Side-chain swaps in a nanobody modelled against YafQ

The target was the mRNA interferase YafQ from Polynucleobacter.

Target sequence: MLVPITSTQYGKDFKRIVQSPKFNHSEYLVVLSLLIAGKALPAKYTNHSLIGTYKDFWDCHITNDCVLIYRIIEKELYLVRIGTHSEVFKK

Starting nanobody, numbered sequentially rather than by an antibody scheme: QVQLVETGGGLVQPGGSLRLSCTASGFTFSDYFTTWYRQAPGKQRELVAVIGGNSSITNYTDSVRGRFTISRDNTKNMVYLQMNSLKPEDTAVYYCNVIGDDSWGQGTQVTVSS

All structures and binding outcomes were predicted from models of the complex, not measured.

The first step combined D31F in CDR1 with G100D in CDR3. D31 had rested against the target's H25, while G100 had grazed its T6, Y10, G11 and F14. The pair was predicted to hurt binding, and the starting design remained the baseline. No reliable pose emerged, and neither swap could be blamed separately.

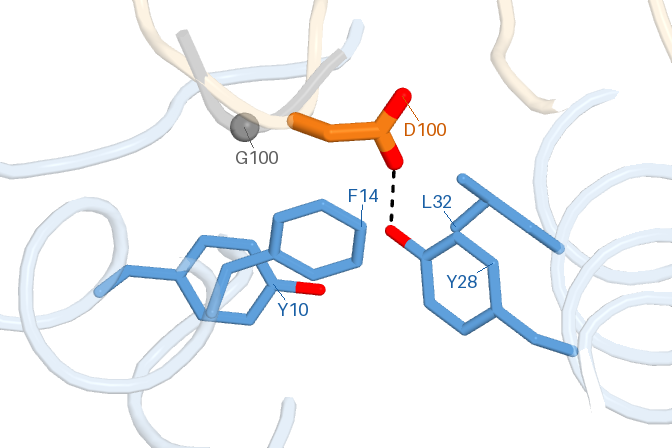
G100D near the target's Y10, F14, Y28 and L32, with the old side chain gray, the new one orange and target residues blue. Dashes in these pictures mark polar contacts in a single prediction; a bond that most other predictions lack is treated as absent in the text.

The binder was next altered by I99N, at a CDR3 residue that had packed against the target's P4 and L32. Its predicted grip loosened. The variant could not be placed with confidence; a polar amide probably suited this nonpolar patch less well than isoleucine.

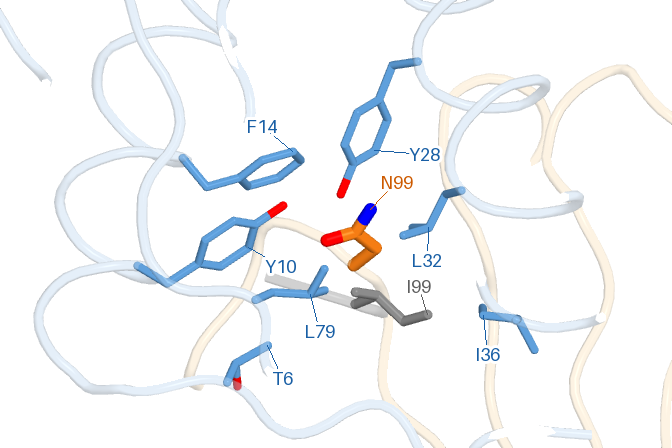
I99N laid onto the earlier pose, near the target's Y10, F14, L32 and I36.

F33W was then paired with I99Q. F33, in CDR1, had lain across the target's helical L29, L32, S33 and I36, and I99 against its P4 and L32. The expected effect on affinity was detrimental. The pose was uncertain, so the larger ring, the polar glutamine or both could have been responsible.

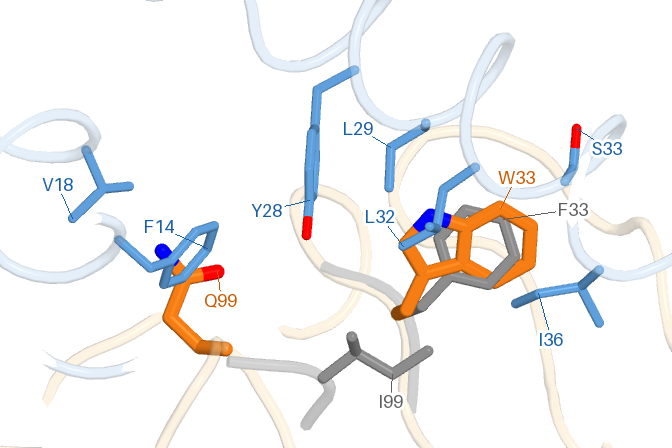
F33W and I99Q laid onto the earlier pose, near the target's Y28, L29, L32 and I36.

I57S shortened a CDR2 residue that had only brushed the target's S33. Incorporating it reduced predicted affinity. No dependable pose resulted, and so faint an original contact did not explain the loss.

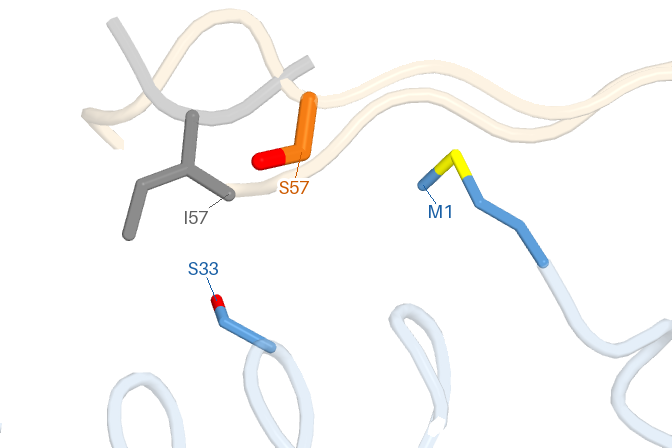
I57S beside the target's M1 and S33.

G53V and G100F added side chains at two glycines, the first in CDR2 skimming the target's L29, the second its T6, Y10, G11 and F14. The modelled interaction was undermined. No clear binding mode was found, perhaps because one or both sites lacked room.

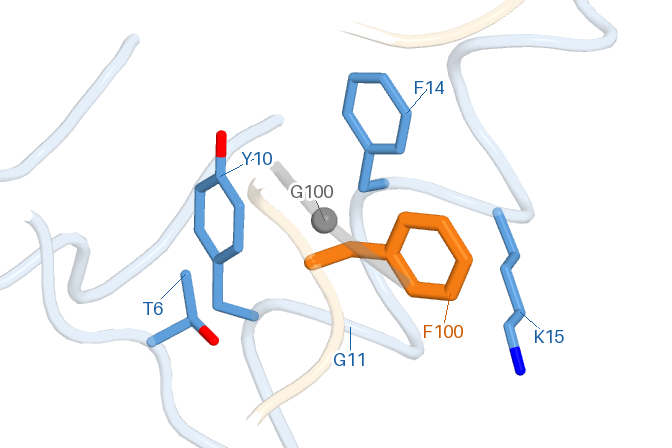
G100F near the target's T6, Y10, G11, F14 and K15.

The next step took D31F alone, replacing the aspartate that had leaned on the target's H25. It was predicted to help binding greatly and became the baseline. F31 packed against the target's V18, a contact the binder's Y32 gave up, while the binder's F33 gained target Y28 and its I57 gained target L29. An aromatic ring plausibly covered the hydrophobic valine better than a carboxylate could. By comparison, G100D was the likely liability in the first step.

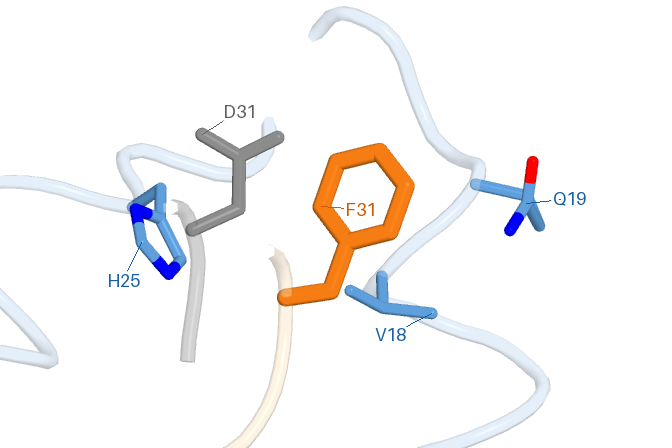
D31F near the target's V18, Q19 and H25.

The binder was then altered by F31Y and T34A in CDR1, where F31 had touched the target's V18 and T34 had made no lasting contact. Its predicted grip tightened, and both swaps were carried forward. Y31 reached the target's H25 as well as V18, and the binder's N54 settled against target L29. Tyrosine may have suited a site that was part nonpolar and part polar, although A34, still without a steady contact, could have contributed indirectly.

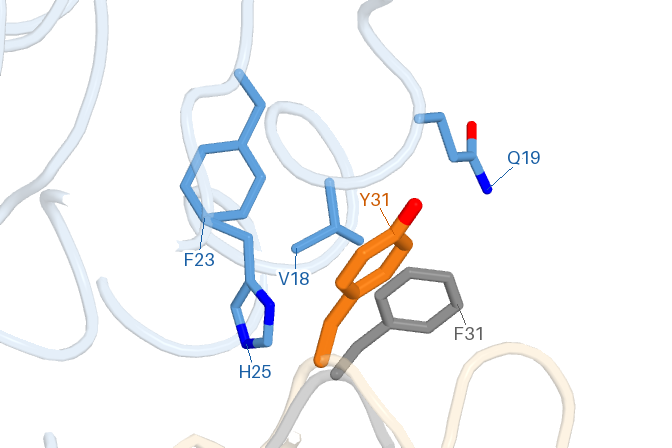
F31Y near the target's V18, Q19, F23 and H25.

Y31K and G53P followed. Y31 had spanned the target's V18 and H25, and G53 had lightly touched its H25 and L29. The expected effect on affinity was strongly detrimental. The complex could not be modelled reliably. Lysine removed the aromatic face and proline restricted the CDR2 backbone; either might have been the cause.

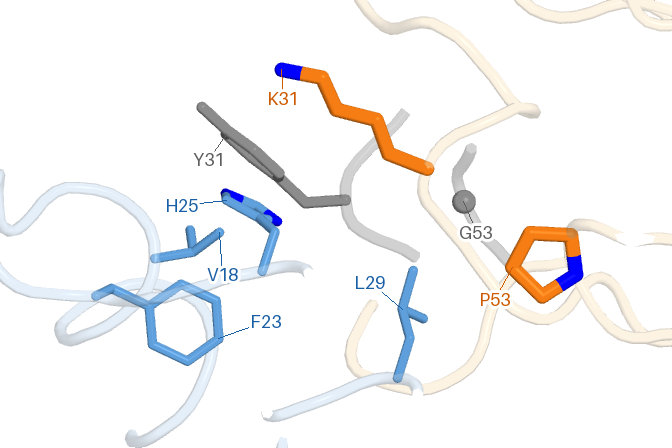
Y31K and G53P near the target's V18, F23, H25 and L29.

N59F and I99W replaced a CDR2 residue lying against the target's M1 and the isoleucine on its P4 and L32. Incorporating them sharply reduced predicted affinity. The model gave no trustworthy arrangement, possibly because one or both rings were too bulky.

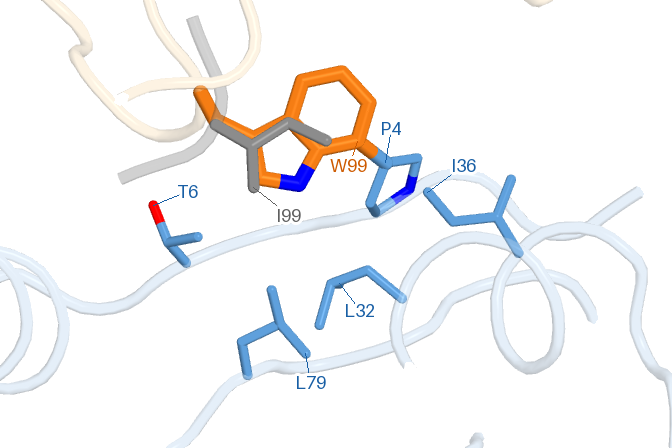
I99W near the target's P4, T6, L32, I36 and L79.

N59S then changed the asparagine beside the target's M1 on its own. The modelled interaction was severely undermined. The binder adopted a different pose, with S59 against the target's F14 and hydrogen-bonded to its H25. Asparagine may have helped hold the original orientation, and the new hydrogen bond evidently did not compensate.

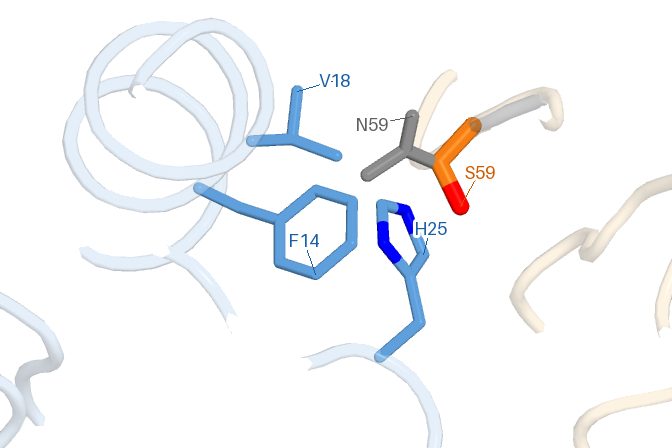
N59S, with the old binder laid onto the new pose, near the target's F14, V18 and H25.

D101T removed a CDR3 aspartate that had formed a salt bridge with the target's K15. Predicted binding was essentially unchanged, and the swap was not kept. T101 only grazed the target's T6. The salt bridge apparently added little, as is common for charge pairs exposed to water.

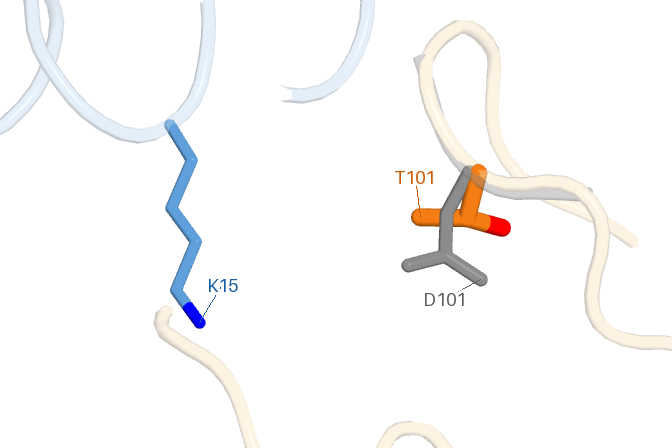
D101T beside the target's K15.

The binder was next altered by F33I, replacing the ring that had covered the target's Y28, L29, L32 and S33. Its predicted grip loosened considerably. I33 retained only target L29 and L32; the binder's N54 also lost target L29, and its I99 lost target L32. Hydrophobicity alone seemed insufficient, and the broad ring probably supported neighbouring contacts too.

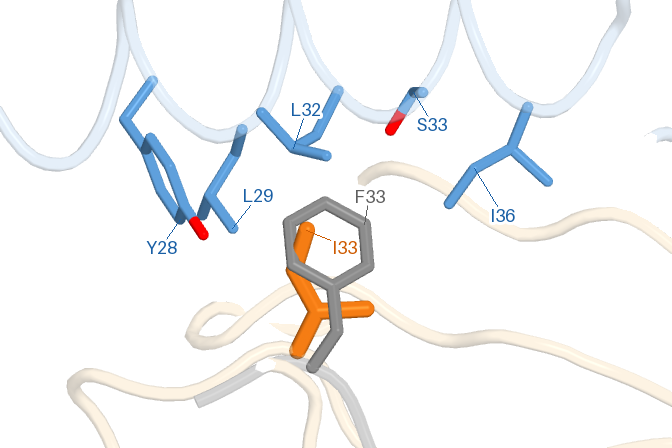
F33I against the target's Y28, L29, L32, S33 and I36.

I57Y came with G100T. I57 had packed against the target's L29 and S33, and G100 had skimmed its T6, Y10 and G11. The expected effect on affinity was highly unfavorable. Y57 met target S33 and I36, and T100 met target Y10 and F14, but the binder's I99 lost target L32. The added bulk may have displaced existing packing.

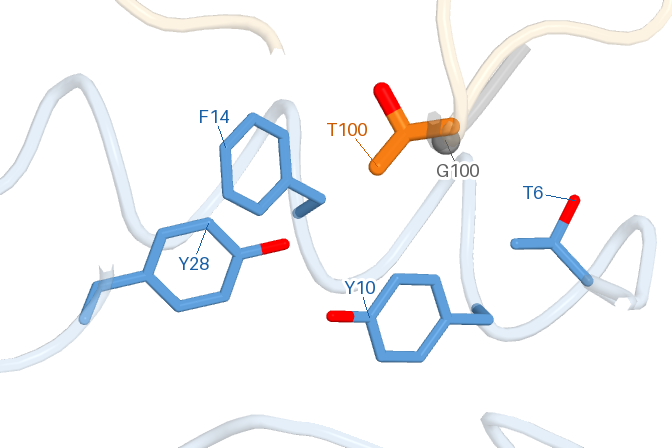
G100T near the target's T6, Y10, F14 and Y28.

F29L and S30R changed CDR1, where F29 had no steady target contact and S30 had just brushed the target's H25. Incorporating them greatly reduced predicted affinity. The pose shifted, with L29 of the binder still making no lasting contact and R30 grazing the target's L29. The binder's Y31, F33 and L47 lost target V18, Y28 and M1, respectively. These swaps may have disturbed the shape of the loop that presents the aromatic residues.

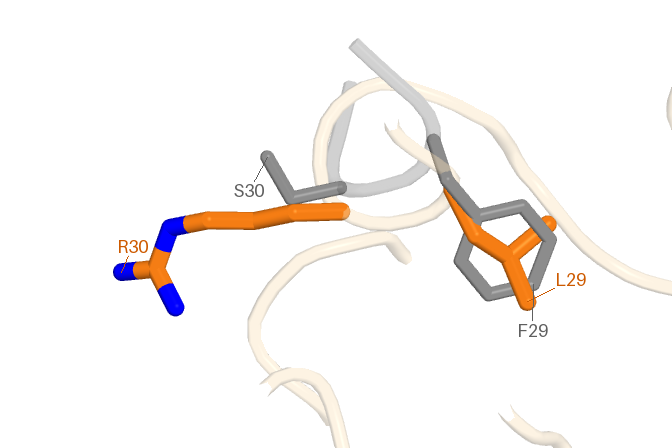
S30R and F29L, with the old binder laid onto the new pose and no target residue close enough to be drawn.

G100H and D101Y replaced the glycine near the target's T6, Y10 and G11 and the aspartate paired with its K15. The modelled interaction was badly undermined. H100 made a backbone hydrogen bond to target T6 and Y101 barely reached that residue, while the binder's F33 lost target Y28. Since the salt bridge had seemed dispensable, crowding by the new rings was the likelier cause.

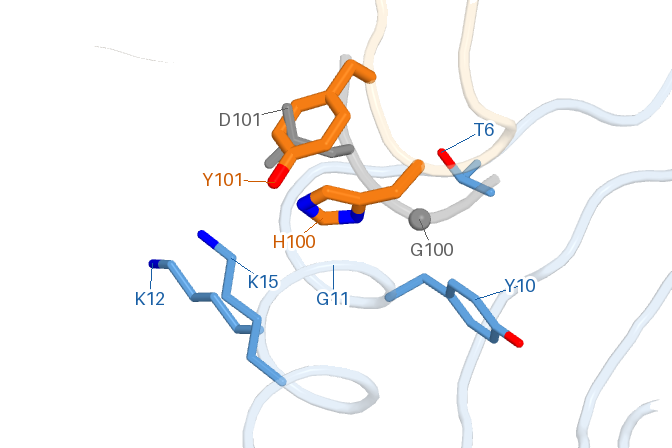
G100H and D101Y near the target's T6, Y10, G11, K12 and K15.

Another step joined I57G to D101I. I57 had rested on the target's L29 and S33, and D101 had paired with its K15. The swaps were predicted to help binding and entered the baseline together. G57 only brushed target S33, I101 had no steady contact, and the binder's V50 gained target M1. Removing bulk may have let CDR2 settle, but I57S had been unfavorable in the starting design, and the contacts did not establish which swap mattered.

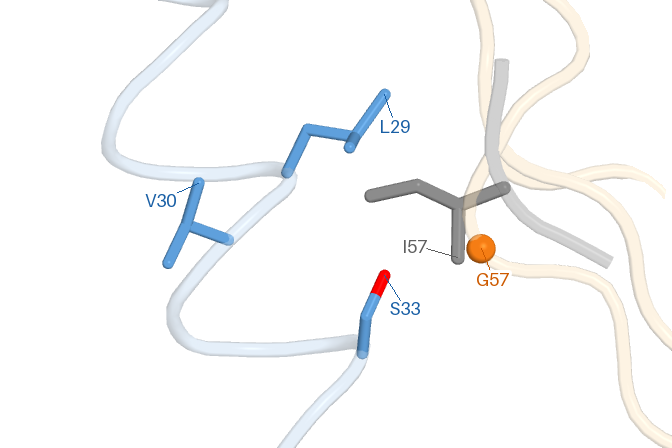
I57G near the target's L29, V30 and S33.

The binder was then altered by G52F and G100T, at a CDR2 glycine just touching the target's L29 and the CDR3 glycine near its T6, Y10 and G11. Its predicted grip loosened markedly. No convincing pose was obtained, again consistent with limited room at one or both glycines.

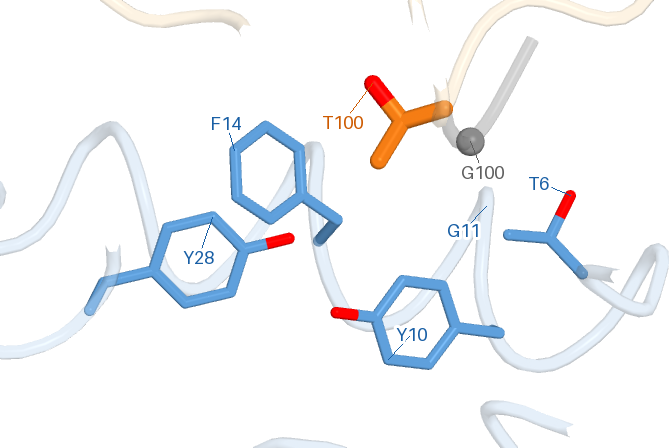
G100T near the target's T6, Y10, G11, F14 and Y28.

Y32F was paired with S56R. Y32 had packed against the target's F14, and S56, in CDR2, had grazed its L29. The expected effect on affinity was strongly detrimental. F32 kept target F14 and R56 made no lasting contact, but the binder's Y31, F33 and N54 lost target V18, Y28 and L29, respectively. Either the missing hydroxyl or the long, charged arginine could have unsettled the loops.

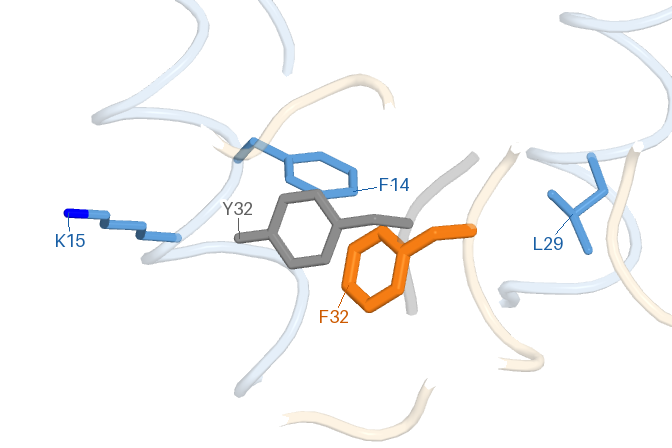
Y32F near the target's F14, K15 and L29.

The best design overall carried D31Y, T34A, I57G and D101I. It was predicted to bind far better than the start, with a confidently modelled interface.

Final sequence: QVQLVETGGGLVQPGGSLRLSCTASGFTFSYYFATWYRQAPGKQRELVAVIGGNSSGTNYTDSVRGRFTISRDNTKNMVYLQMNSLKPEDTAVYYCNVIGIDSWGQGTQVTVSS

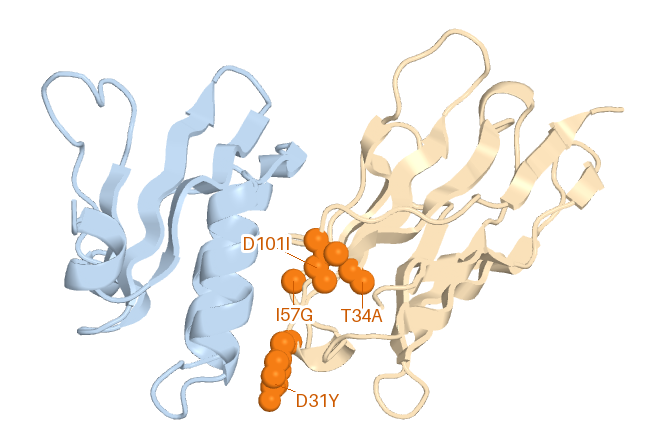
The final complex, with the target pale blue, the binder pale orange and side chains that differ from the start as orange spheres.

Taken together, the predictions favored aromatic coverage of the target's helices by CDR1: tyrosine at binder position 31 on V18 and H25, tyrosine at 32 on F14, and phenylalanine at 33 across Y28, L29, L32, S33 and I36. They also favored a nonpolar isoleucine at 99 on the target's P4 and L32, and asparagine at 59 on its M1. The binder's framework L47 on target M1 and V3, V50 on target M1 and N54 on target L29 completed the interface but were never varied. A salt bridge to the target's K15 appeared unnecessary. The predictions argued against losing the ring at binder position 33, making 99 polar or shortening 59. Replacing the binder's glycines at 52, 53 or 100, or adding arginine or lysine to CDR1 or CDR2, was also disfavored, though only ever tested alongside other swaps.